The target is a bacterial PhnB-like domain-containing protein.

Target sequence: MAQMSTCLWFATEAQEAAEFYCSIFPDSRVRAVDPSPIDTPGPQAGDVLTVEFELDGRLFVALNGGASPEYTDAVSLEIRCDTQKELDHYWDRLLAGGGREVQCGWLIDRYGVRWQVTPHMLYDLARGDDPEAARRAFTAMMSMVKLDVATLEAAARGD

Starting minibinder sequence: SLREYAYSIAREIQKLIDAQKNPDLKTRFTIGLAFFKRLVELGPLSTEKKVNAIADAIFDEIAAN

Predicted structure:
């Protein structure tokens, strides 16, 4: 069976970025740091070319591509959180060191990678039997930057 | 089909987003629409009433801004 990985492009920060993400996600680790076998527009021979790492059991590769990447909102990494504590952890840590808040639970980290930090309860409301509760929670979400579970729950109840 | 109905609504919302001049509001509405489409594809919006409820949250937000 083929194995899929997510490759993230960096100009020169591949190892720093891998270590940054591994400091945030549980069950994460750097697996390998591989040097470039040749001179490239990015790394010279012997410099770090790729870093393999795992986040939450998923395989990632950080690639030093030389030129700064152009990440877009068309691709993002979503973290679905059970608790506000989990949500706060990922939100605050991913924004550290030059990240930027967007809206509706979206952020852009210091490397330009797009993330969504979303409470599971929004999906639960959409699946539930109360469309008006879902409407109120979704409306509240539309006006937030960082998502707040208590506020979304109060909106769902009609408070 | 329900999916065709939901996507006809998504196209109407996209037209309103395209007409939006404020880039922050454009981003907000685009994210809301993307979430709506995600819910349609994942299956939790299993009736027109559920589809309309989420779509109406977006329409209401657009109308308020």
């Amino acid at each position: 069976m083929a194995q899929m990985s997510t490759c993230l492009w960096f100009a020169t920060e591949a190892q720093e970025a891998a270590e940054f993400y591994c400091s945030i996600f549980p069950d994460s680790r750097v697996r390998a740091v591989d040097p470039s076998p040749i001179d490239t527009p990015g790394p010279q021979a012997g410099d770090v070319l790729t870093v393999e790492f795992e986040l939450d059991g998923r395989l990632f590769v950080a690639l030093n591509g030389g030129a700064s990447p152009e990440y877009t909102d068309a691709v993002s990494l979503e973290i679905r959180c059970d608790t506000q504590k989990e949500l706060d952890h990922y939100w605050d840590r991913l924004l550290a060191g030059g990240g930027r808040e967007v809206q509706c639970g979206w952020l852009i980290d210091r490397y330009g990678v797009r993330w969504q930090v979303t409470p599971h309860m929004l999906y639960d409301l959409a699946r539930g039997d109360d469309p008006e509760a879902a409407r109120r929670a979704f409306t509240a979400m539309m006006s937030m930057v960082k998502l707040d579970v208590a506020t979304l729950e109060a909106a769902a109840r009609g408070d | 089909s329900l999916r065709e109905y939901a996507y006809s609504i998504a196209r109407e919302i996209q037209k309103l987003i395209d007409a939006q001049k404020n880039p922050d509001l454009k981003t907000r509405f685009t994210i809301g629409l993307a979430f709506f489409k995600r819910l349609v594809e994942l299956g939790p919006l299993s009736t027109e009433k559920k589809v309309n409820a989420i779509a109406d949250a977006i329409f209401d937000e657009i109308a308020a801004n």

All structures here are predicted, and every verdict on binding is computed from their interfaces rather than measured.

In this run, Lys49Tyr + Ala53Glu is predicted to compromise binding relative to the parent, the best design so far. Both binder residues sit in helix 3 and rest against the target's Pro131. The variant has no reliable pose, so its new contacts are unknown. A ring and a carboxylate may be awkward additions beside that proline, but the pair doesn't tell us which matters. The starting design remains the parent.

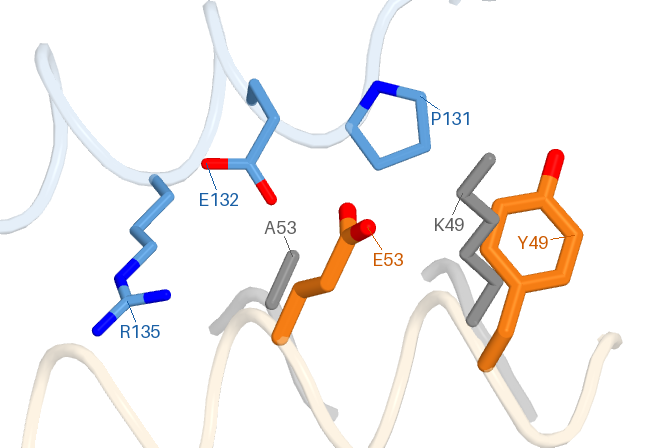
Lys49Tyr + Ala53Glu laid onto the parent's pose near target Pro131, Glu132 and Arg135, with old side chains gray, new ones orange and target residues blue. Each close-up shows one of several predicted models, with close polar atoms joined by dashes; the text follows the consensus of the predictions, so the two can differ.

For Ala57Tyr, the computed result is weaker binding to the target. The binder's Ala57, farther along helix 3, tucks its methyl against target Phe138 and Thr139. With tyrosine there, the model cannot place the binder with confidence. I suspect the ring has nowhere to go where the two helices meet so closely.

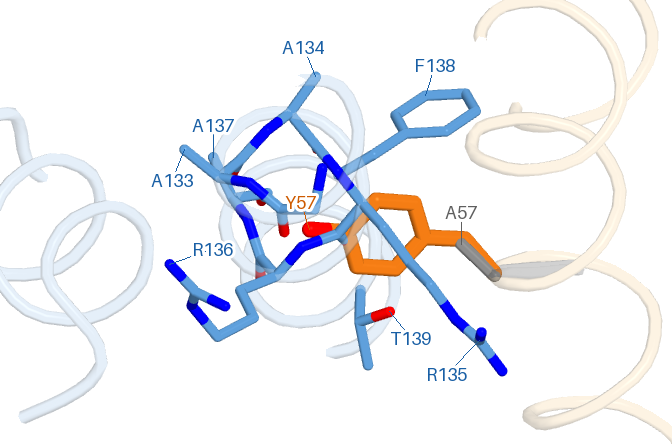
Ala57Tyr laid onto the parent's pose, beside the target stretch from Glu132 to Thr139.

Next is Asp56Glu, and the prediction is that it does essentially nothing to binding. The binder's Asp56 both lies against target Arg135 and forms a salt bridge with it. Glutamate keeps the bridge but loses the packing. A long, flexible arginine can presumably meet a carboxylate at either reach, and the parent keeps its aspartate.

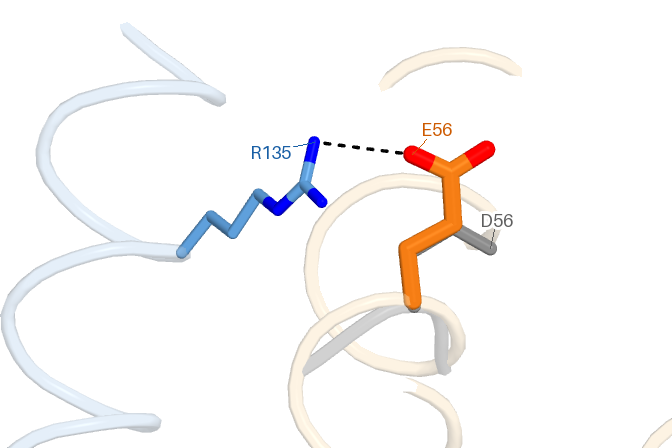
Asp56Glu with target Arg135.

The Arg28Met + Glu61Met variant is modelled as a worse binder than the parent. In binder helix 2, Arg28 lies along target Gln103 and Met142, hydrogen bonding to the former and to the backbone of the latter. Glu61, in helix 3, also leans on Met142. Methionines might seem good company for that residue, but they cannot supply the arginine's hydrogen bonds, and no dependable pose emerges. This variant cannot separate the two swaps.

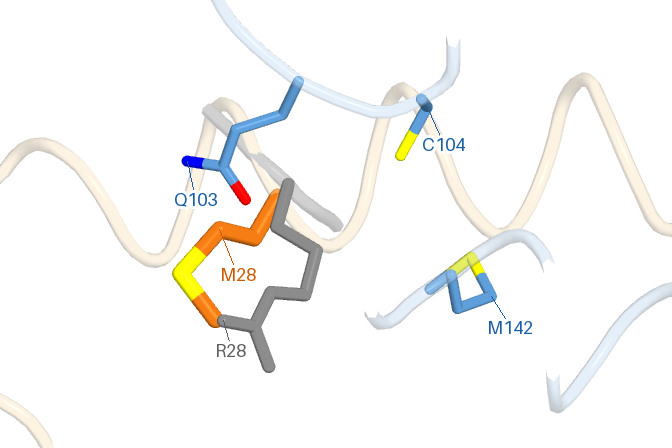
Arg28Met, from the double swap, laid onto the parent's pose near target Gln103, Cys104 and Met142.

After Arg28His, the binder is expected to hold the target more loosely than the parent does. Histidine can donate a hydrogen bond, but it is shorter, stiffer and mostly uncharged. The pose is again uncertain. My reading is that being polar is not enough at binder position 28, and that spanning target Gln103 and Met142 takes arginine's reach and multiple donors.

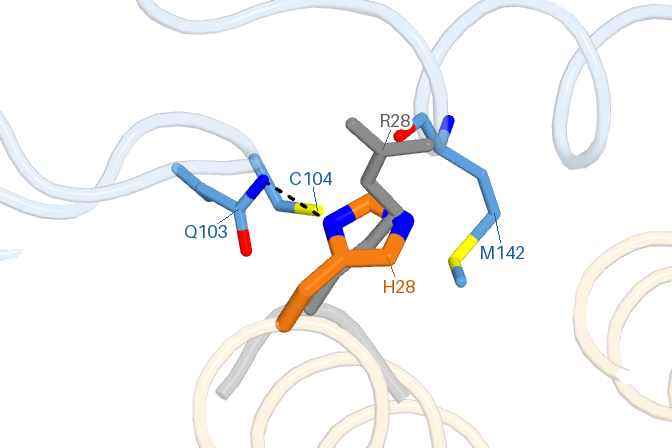
Arg28His with target Gln103, Cys104 and Met142.

Asp24Asn appears neutral in the predictions. This residue, near the start of binder helix 2, makes a backbone hydrogen bond to target Gln103, and asparagine makes the same one. A main-chain bond need not depend on side-chain charge, which would explain the indifference. The swap is not kept.

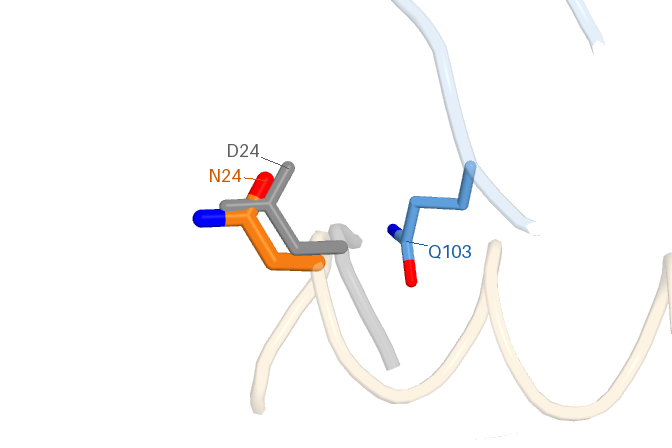
Asp24Asn with target Gln103.

With Ala57Ser, computed binding comes out weaker. Serine adds just a hydroxyl to the binder methyl that meets target Phe138 and Thr139, yet the complex no longer settles into a trustworthy arrangement. Burying a hydroxyl without a partner is costly, and serine also favors a helix less than alanine does. Taken with the tyrosine result, this suggests a spot that wants something both small and nonpolar.

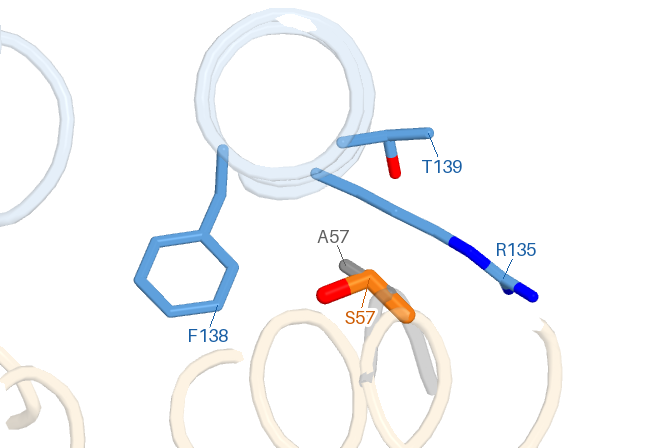
Ala57Ser with target Arg135, Phe138 and Thr139.

Turning to Ala53Asp, the predicted effect is reduced binding. The binder gives up a methyl that sits on target Pro131, and the model offers no firm pose for its replacement. A carboxylate is a poor match for a proline ring, and target Glu132 is close enough that it might repel one. Both variants with an acid at position 53 fare worse, though only this one isolates the position.

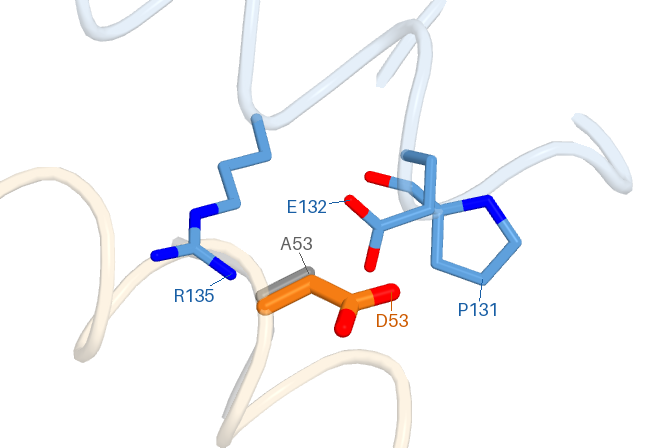
Ala53Asp laid onto the parent's pose near target Pro131, Glu132 and Arg135.

Against this target, Arg38Ala + Leu42Ser is predicted to be a poorer binder than the parent. Arg38, in binder helix 2, forms a salt bridge with target Glu78, hydrogen bonds to Gln116 and Tyr123, and lies against that tyrosine. The binder's Leu42 only grazes target Arg80 and Tyr123. The variant's placement is unreliable. Alanine can do none of the arginine's polar work, so I suspect that swap most, though the pair doesn't prove it.

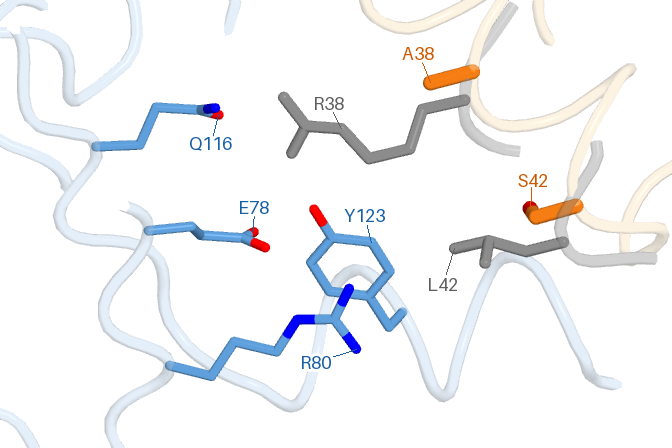
Arg38Ala + Leu42Ser with target Glu78, Arg80, Gln116 and Tyr123.

With Thr27Ile + Phe29Glu in place, the modelled grip on the target is looser than the parent's. These helix 2 residues flank the binder's Arg28, with Thr27 just brushing target Val102 and Gln103, and Phe29 just brushing Met142. Such light contacts don't explain the result, and there is no credible new pose to inspect. Trading an aromatic ring for a charge could unsettle the binder's own packing, but that is a guess.

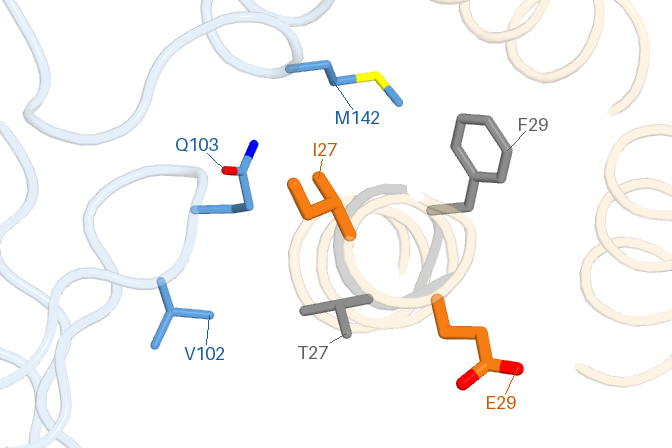
Thr27Ile + Phe29Glu with target Val102, Gln103 and Met142.

Arg28Met on its own appears, in the calculation, to compromise binding. Even with the binder's Glu61 intact, the pose becomes uncertain, so this swap could account for the earlier double methionine result. Methionine has much of arginine's length but none of its side-chain donors, while histidine has a donor but little reach. The site between target Gln103 and the Met142 backbone seems to need both.

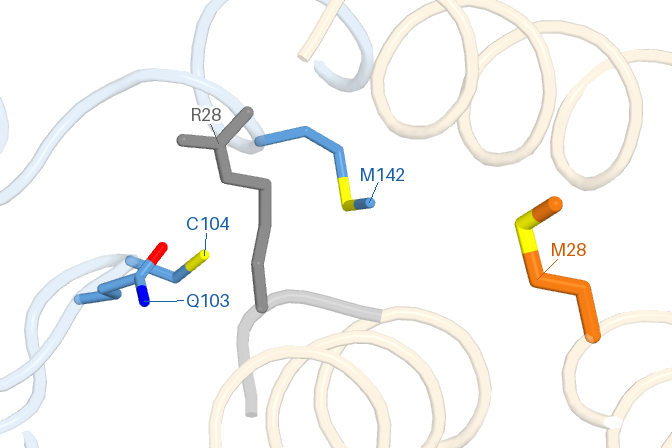
Arg28Met laid onto the parent's pose near target Gln103, Cys104 and Met142.

Computed binding for Asp60Tyr is about unchanged. The binder's Asp60, in helix 3, forms a salt bridge with target Arg135, whereas the tyrosine makes only glancing contact with Thr139. Elsewhere, binder Leu39 gains a contact with target Phe138 and Ile58 loses one. The bridge looks dispensable here, perhaps because Asp56 is still there to pair with the same arginine. The starting design is still the parent.

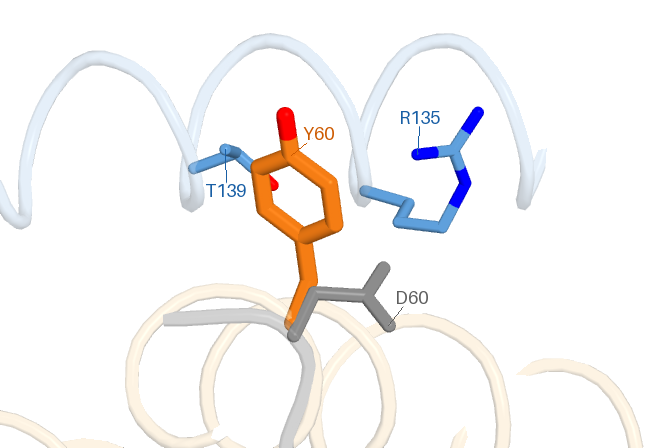
Asp60Tyr with target Arg135 and Thr139.

Then comes Asp56Asn + Glu61Ser, which is predicted to enhance binding by a wide margin. The binder's Asn56 still lies against target Arg135, without the salt bridge, and Ser61 still meets Met142. Around them the fit shifts: binder Leu39 picks up target Phe138, Leu45 picks up Ala126 and Ala57 picks up Arg135, while Lys49 comes off Pro131 and Ile58 off Phe138.

Removing two negative charges and shortening one side chain may let helix 3 seat more comfortably, with less cost for stripping water from carboxylates. Neither swap is tested alone, so the credit belongs to the pair. This variant becomes the parent.

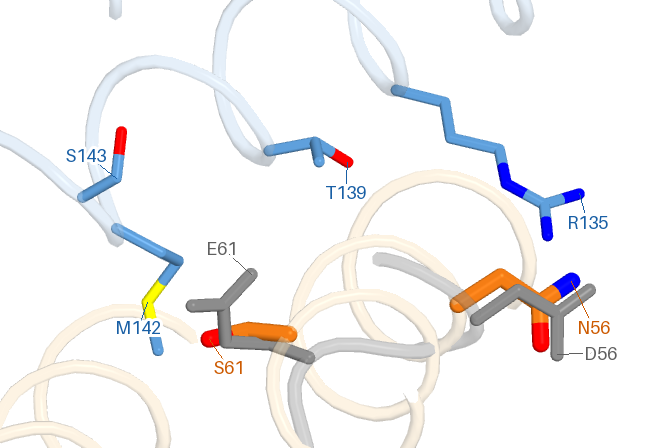
Asp56Asn + Glu61Ser with target Arg135, Thr139, Met142 and Ser143.

The Ala34Gly variant is computed to be a better binder than the new parent. Position 34 lies in binder helix 2, and neither alanine nor glycine makes a consistent contact with the target, so the contacts don't explain the gain. Glycine usually destabilizes a helix, though a little give next to the binder's Phe35 could conceivably help. The swap is carried forward.

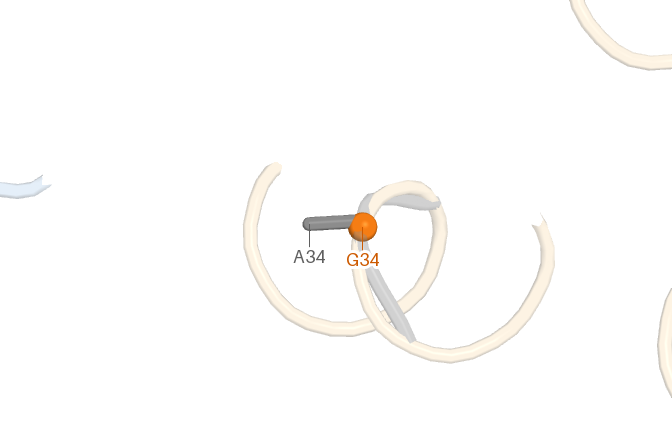
Ala34Gly, with no target residue near enough to draw.

After Phe35Tyr + Leu45Tyr, the predicted hold on the target is far looser than the parent's. The binder's Phe35 nestles among target Thr118, Tyr123, Phe138 and Met141, and tyrosine keeps only the last two. In the binder loop, Leu45 lightly touches target Ala126, while Tyr45 lies on Arg127 instead. Binder Pro44 loses both Ala126 and Arg127, Asp60 loses a hydrogen bond to target Thr139, and Arg38 ends up near the like charge of target Arg80.

This looks like a disturbance across the whole interface. A hydroxyl forced into a largely nonpolar pocket could cause it, but so could a bulky ring in the loop. Neither swap is kept.

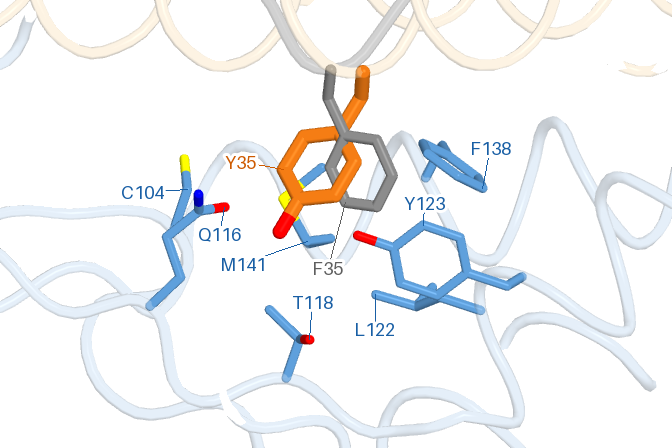
Phe35Tyr, from the double swap, with target Thr118, Leu122, Tyr123, Phe138, Met141 and their neighbors.

The models suggest that Lys49Glu compromises binding. The binder's lysine, whose contact with target Pro131 comes and goes between models, touches it in this comparison, and so does the glutamate. Packing therefore doesn't explain the loss. Charge might, since this part of the target carries several acidic residues, including Glu132. Lys49 stays.

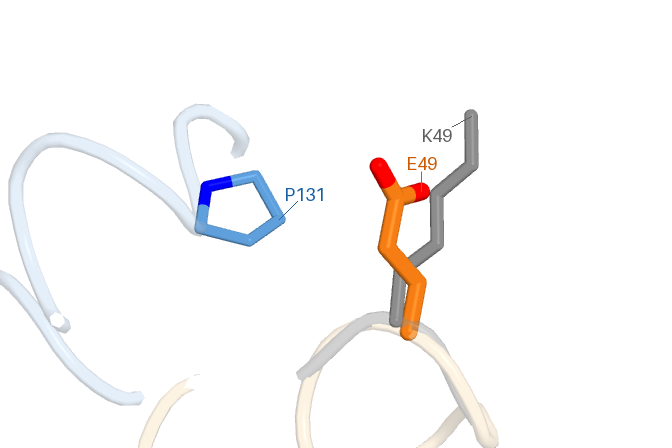
Lys49Glu with target Pro131.

For Pro44Ile, the calculation gives tighter binding to the target. In the loop between binder helices 2 and 3, proline rests on target Ala126 and Arg127. Isoleucine keeps both and also reaches Tyr123, although binder Lys50 loses its hydrogen bond to the backbone of target Gly128. The branched side chain probably covers more of this nonpolar patch, and releasing proline's backbone constraint may help too. This variant becomes the parent.

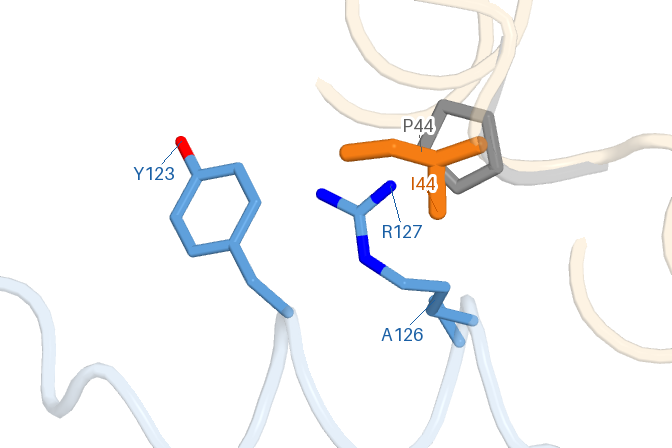
Pro44Ile with target Tyr123, Ala126 and Arg127.

As for Arg38Leu, the prediction is that it reduces binding. The binder loses its salt bridge to target Glu78 and its hydrogen bonds to Gln116 and Tyr123, and leucine scarcely reaches that tyrosine. This single swap supports the suspicion raised by the alanine variant: the site appears to need a long, charged donor, for which nonpolar bulk is no substitute. Arg38 is retained.

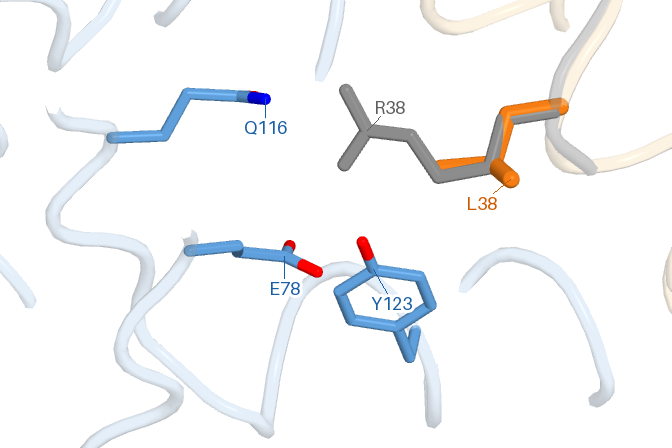
Arg38Leu with target Glu78, Gln116 and Tyr123.

The best design overall is Ala34Gly + Pro44Ile + Asp56Asn + Glu61Ser. Its interface is modelled with confidence, and it is predicted to bind far better than the starting design.

Final sequence: SLREYAYSIAREIQKLIDAQKNPDLKTRFTIGLGFFKRLVELGILSTEKKVNAIANAIFDSIAAN

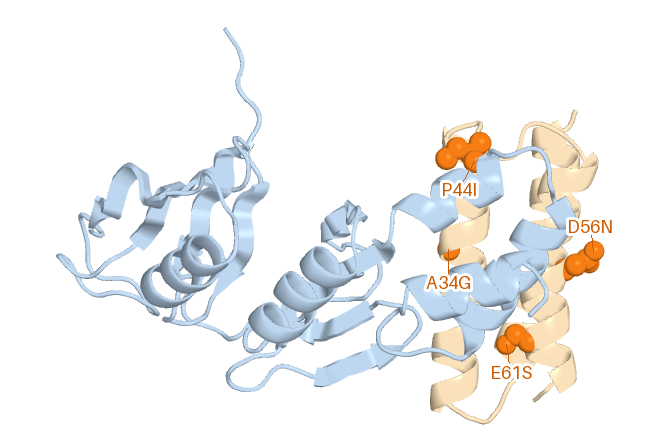
The whole final complex, with the target pale blue, the binder pale orange and the side chains that differ from the start as orange spheres.

What the predictions favor against this target is a nonpolar center flanked by two arginines. Binder Arg28 ties together target Gln103 and the Met142 backbone, while Arg38 engages Glu78, Gln116 and Tyr123, and every variant that replaces either fares worse. Between them, Phe35 fills the pocket formed by target Thr118, Tyr123, Phe138 and Met141, and is best left alone, although its only swap comes paired with another. Binder Ile31 covers target Cys104 and Trp106, and Leu39 and Ile54 meet Phe138, but these three positions are untested. In the loop, the models prefer isoleucine to proline at 44, against target Tyr123, Ala126 and Arg127.

Along binder helix 3, the predictions favor alanine at 53 and 57, facing target Pro131 and Phe138, and argue against acids at 49 or 53 and against a ring or hydroxyl at 57. Neutral Asn56 and Ser61 are favored as a pair, and neither salt bridge to target Arg135 looks essential when the other acid remains. Position 24 accepts aspartate or asparagine, and Gly34 is preferred for reasons the contacts do not reveal.